# Fitting a minibinder to a folate-pathway kinase

The surface this binder covers is made largely of loops, where prolines, valines and aromatic rings lie among charged side chains. It belongs to 2-amino-4-hydroxy-6-hydroxymethyldihydropteridine pyrophosphokinase from Bacteroidota.

Target sequence: MEQLYLLLGGNLGDKQKIFTETERQIGLQLGEVVRKSHIYETEPWGFESDDLFWNQAMIVETALPETECLRIIHAIEEEVGRIRSNQQYSSRIIDVDILFYGDHVVNSQELEIPHPRMIGRKFVLVPLSEIASGKIHPVFGKTIAQLLTDCPDPLRVSILETPFVS

The 75-residue binder meets it mainly through helices 1 and 3.

Starting binder: QRFKFSEKSRKFYERMEKLMSEILVLLVKGDNEKAKEALKEFEEFVEKFIEDDPQADYYKSELEYMAKLVKEYLQ

Every structure here is computed, and every effect reflects a prediction of interface quality rather than a measurement. Each step makes substitutions in the template, the best binder so far.

## The helices and their neighboring loops

What follows from K to N at position 18 in helix 1, with E to Q at position 62 in helix 3? The design ranks worse. Binder K18 and E62 form salt bridges with target E112 and R117, respectively, which neutral amides cannot reproduce. The binder shifts, leaving its N18 without a steady partner and its Q62 against target P152. Either substitution could be responsible.

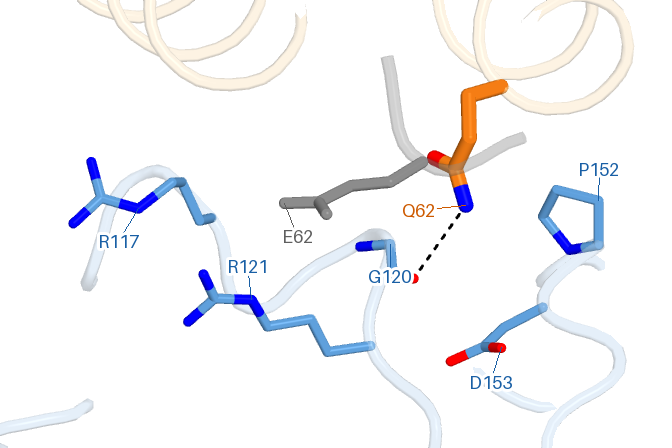
E to Q at position 62, with the old side chain gray, the new one orange, and target residues including R117, R121 and P152 blue. In every panel, a dashed line is a polar contact in that particular model; the description keeps to bonds found in a majority of the models.

How about F to N at loop position 3, with V to M at position 28 in helix 1? This is a poorer predicted binder. The small, polar asparagine gives up the ring's contact with target F123, while methionine keeps valine's partners, target V105 and V139. Lost aromatic packing is a plausible cause, though the whole binder also moves.

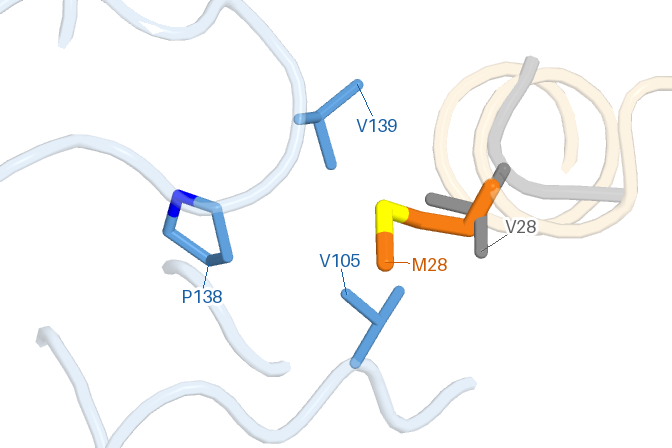
V to M at position 28, beside target V105, P138 and V139.

Does Q to A at loop position 55, with Y to M at position 58 in helix 3, matter? The ranking hardly moves. Alanine lets go of target W45, while methionine retains W45 but loses target P154 and L155. The lost contacts appear dispensable here.

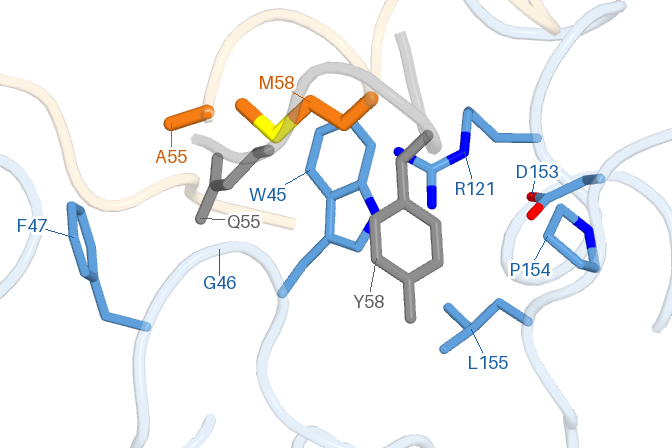
Y to M at position 58 and Q to A at position 55, near target W45, P154 and L155.

What comes of F to M at loop position 5, with S to K at position 61 in helix 3? The pair ranks worse. Position 5 loses a faint contact with target R117, and lysine only grazes target P152, where serine rested. Binder Y65 also loses its hydrogen bond to the backbone of target L147, so the cost may be partly indirect.

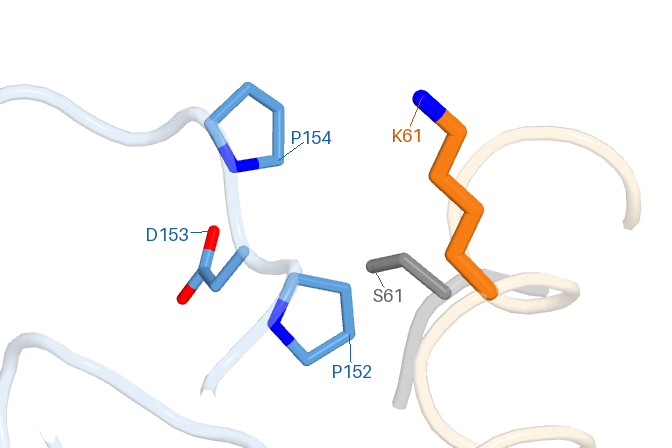
S to K at position 61, beside target P152, D153 and P154.

And V to I at position 28, with Y to L at position 58? The result ranks far worse. The binder can no longer be placed reliably, so the fate of its contacts with target V105, V139 and W45 is unknown. Both new side chains are hydrophobic, and the contacts offer no explanation.

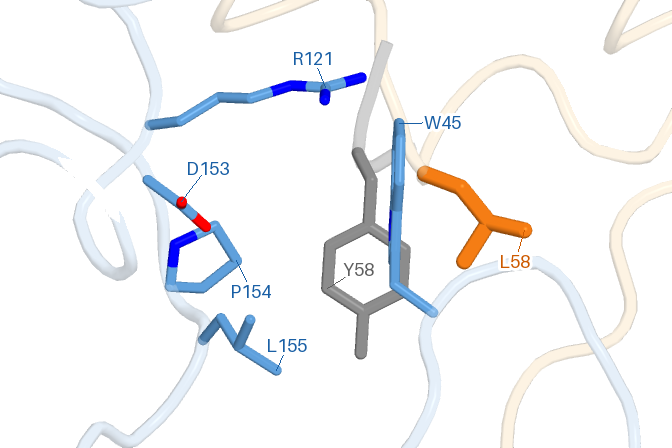
Y to L at position 58, with target W45, P154 and L155.

What does E to D at position 22 in helix 1 do alongside E to L at position 72 in helix 3? It gives a much poorer predicted binder. The original glutamates only brush target N107 and K142, respectively, and the new complex has no dependable arrangement. Such light contacts do not explain so large a drop.

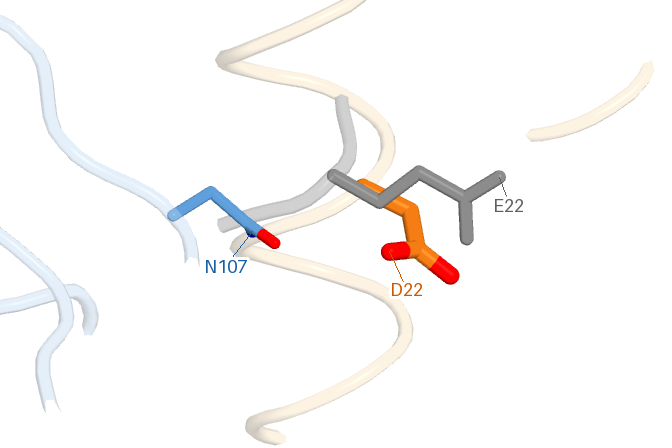
E to D at position 22, with target N107.

## Around target P116 and R117

How does the template, still the starting design, respond to E to N at position 17 and L to S at position 24, both in helix 1? The variant ranks worse. Asparagine stays against target P116 and R117 but lacks glutamate's salt bridge to the arginine. Leucine covers target H137, V139 and F140, whereas serine reaches only V139, so reduced hydrophobic packing may contribute.

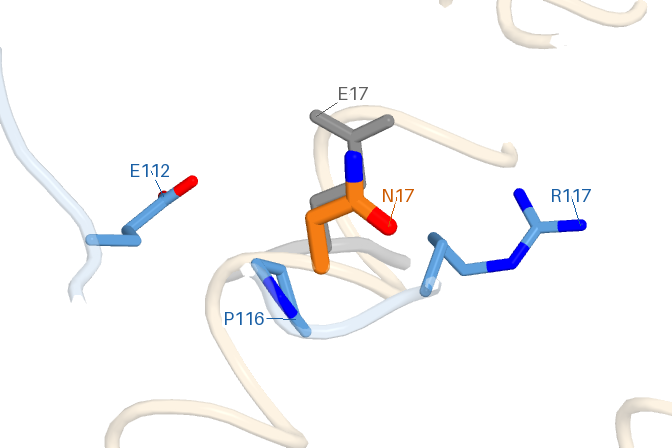
E to N at position 17, beside target E112, P116 and R117.

What if E to L at position 17 comes with E to S at position 62? This design ranks better and becomes the template. Leucine keeps the packing against target P116 and R117 while removing a negative charge near target E112. Serine retains only target G120, and in the shifted complex binder Y58 hydrogen-bonds to target R121. Both salt bridges to target R117 disappear, suggesting that reduced repulsion and the new fit outweigh them.

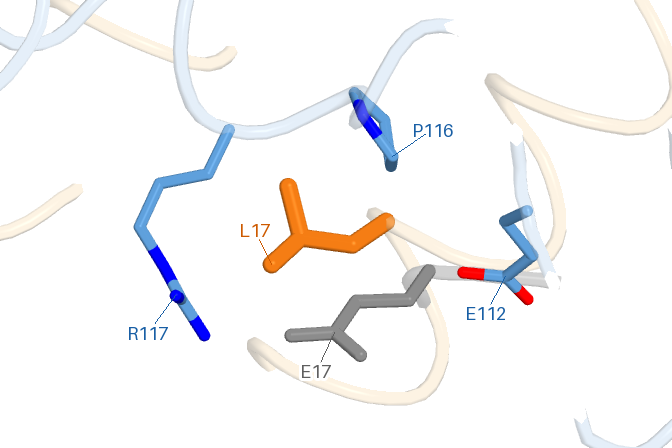
E to L at position 17, beside target E112, P116 and R117.

Where does L to N at position 17, with Q to K at position 55, lead? To a better predicted binder, which is carried forward. Asparagine keeps contact with target P116 and hydrogen-bonds to target R117, which leucine's side chain cannot do. Position 55 moves from target W45 to G46 and F47. A neutral polar group plausibly suits position 17's mixed-charge surroundings. Its earlier setback may reflect the accompanying serine at position 24, though neither step isolates it.

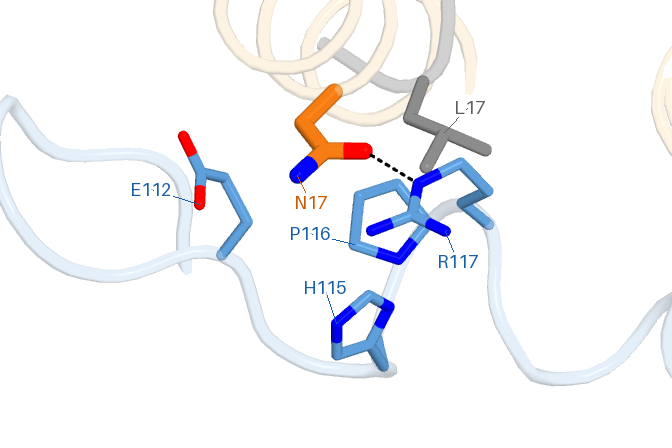
L to N at position 17, among target E112, H115, P116 and R117.

Is anything changed by Y to D at position 13 in helix 1, with S to P at position 61? The design ranks about level, so the template stays. Aspartate replaces packing against target R117 with a salt bridge, and proline settles against target P152 and P154, which serine only skims. Added contacts need not improve a prediction.

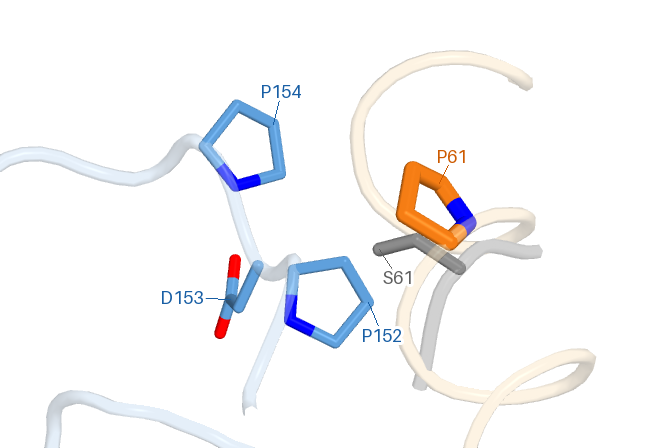
S to P at position 61, beside target P152, D153 and P154.

## The target's F140 patch and the binder's N-terminus

What happens with V to R at position 28 and M to F at position 66 in helix 3? The combination ranks better and takes over as template. Arginine keeps target V105, gives up V139 and hydrogen-bonds to the backbone of target D103. Methionine touches target I119 and F140, while phenylalanine keeps just F140. Arginine's reach, ring-against-ring packing or both may account for the gain.

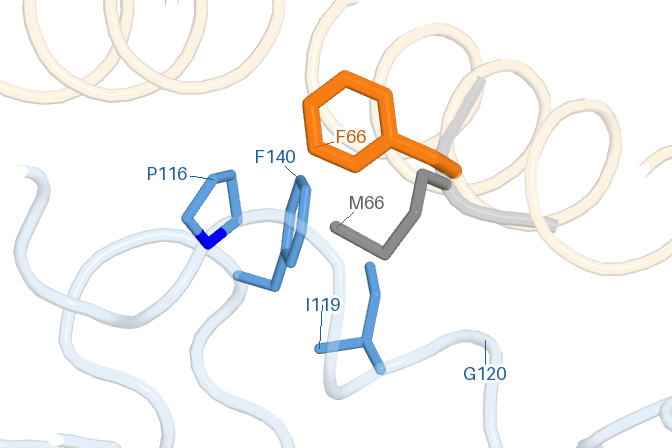
M to F at position 66, near target I119 and F140.

How does Q to M at position 1 fare with S to P at position 61? Predicted binding is much the same, and neither is kept. The previously unengaged terminus makes a backbone hydrogen bond to target D95, and proline adds target P154 to serine's contact with P152. Again, a pair containing this proline brings no clear benefit.

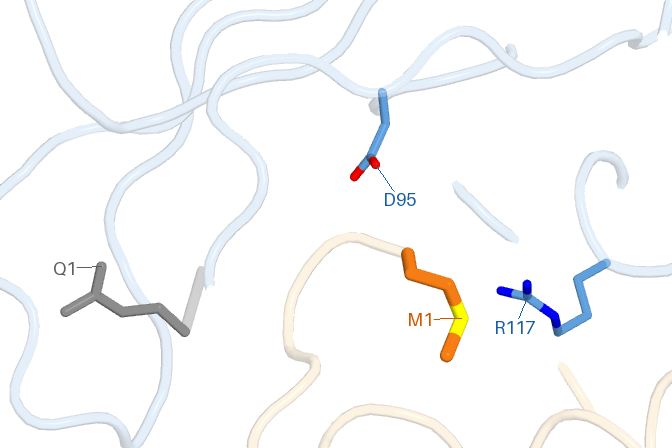
Q to M at position 1, near target D95 and R117, with the old binder overlaid on the new pose.

## Along the two helical faces

What is the effect of F to M at position 3, with Y to G at position 65 in helix 3? The design is a poorer predicted binder. Position 3 trades packing against target F53 for a glancing contact with target F47. Tyrosine spans target G120 and D150 through P152 and hydrogen-bonds to the L147 backbone, whereas glycine scarcely reaches P152. Losing either ring could matter, and glycine also tends to destabilize helices.

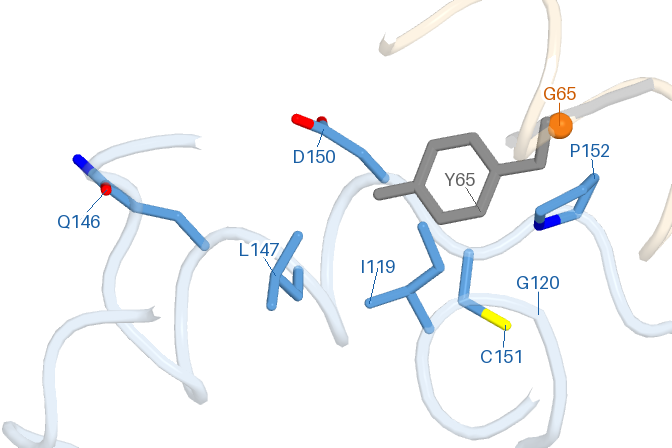
Y to G at position 65, with target G120, L147, D150, C151 and P152.

What about S to M at position 21 and L to I at position 27, both in helix 1? They rank roughly even with the template, which is retained. Isoleucine preserves contact with target V139. Methionine exchanges serine's hydrogen bond to the target V106 backbone for packing against target P116. Binder K18 loses its salt bridge to target E112 as binder N17 gains a hydrogen bond there, so the changes may offset each other.

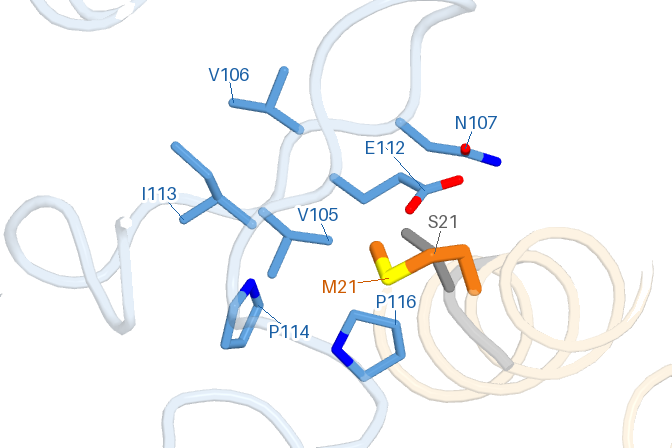
S to M at position 21, among target V106, N107, E112 and P116.

And when S to M at position 21 accompanies D to A at position 57 in helix 3? The ranking is essentially unchanged, and the template stands. Methionine makes the same exchange, while alanine just brushes target W45 from a position that had no stable contact. Both appear tolerated.

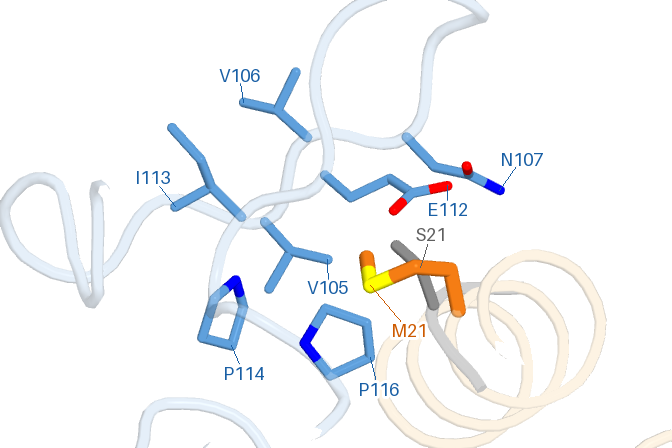
S to M at position 21, with target V106, N107, E112 and P116.

## The whole interface

The best design ranks far better than the start and has a confidently predicted interface. It carries E to N at position 17, V to R at position 28, Q to K at position 55, E to S at position 62 and M to F at position 66.

Final binder: QRFKFSEKSRKFYERMNKLMSEILVLLRKGDNEKAKEALKEFEEFVEKFIEDDPKADYYKSSLEYFAKLVKEYLQ

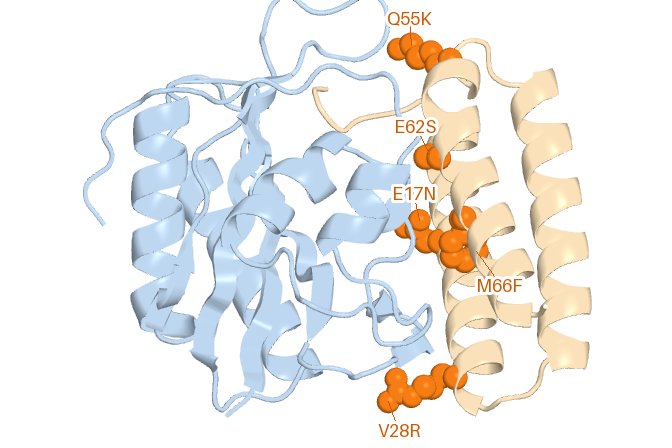
The final complex, with the target pale blue, the binder pale orange, and side chains that differ from the start as orange spheres.

The predictions favor hydrophobic cover for target V139 and F140, supplied by binder L24, L27, F66, L69, V70 and Y73. They also favor keeping the binder's aromatic F3 and Y65. Around this packing, the preferred binder has a neutral hydrogen-bonding side chain at position 17, lysine at 18 facing target E112, a long hydrogen-bond donor at 28, lysine at 55, and a small residue at 62 against target G120. Binder positions 21 and 27 accept some variation.

Because substitutions came in pairs, these individual preferences are inferences. With that limit, the predictions argue against placing an acid near target E112, shrinking binder positions 24 or 65, or putting lysine at 61, and they show no clear reward for adding a salt bridge to target R117.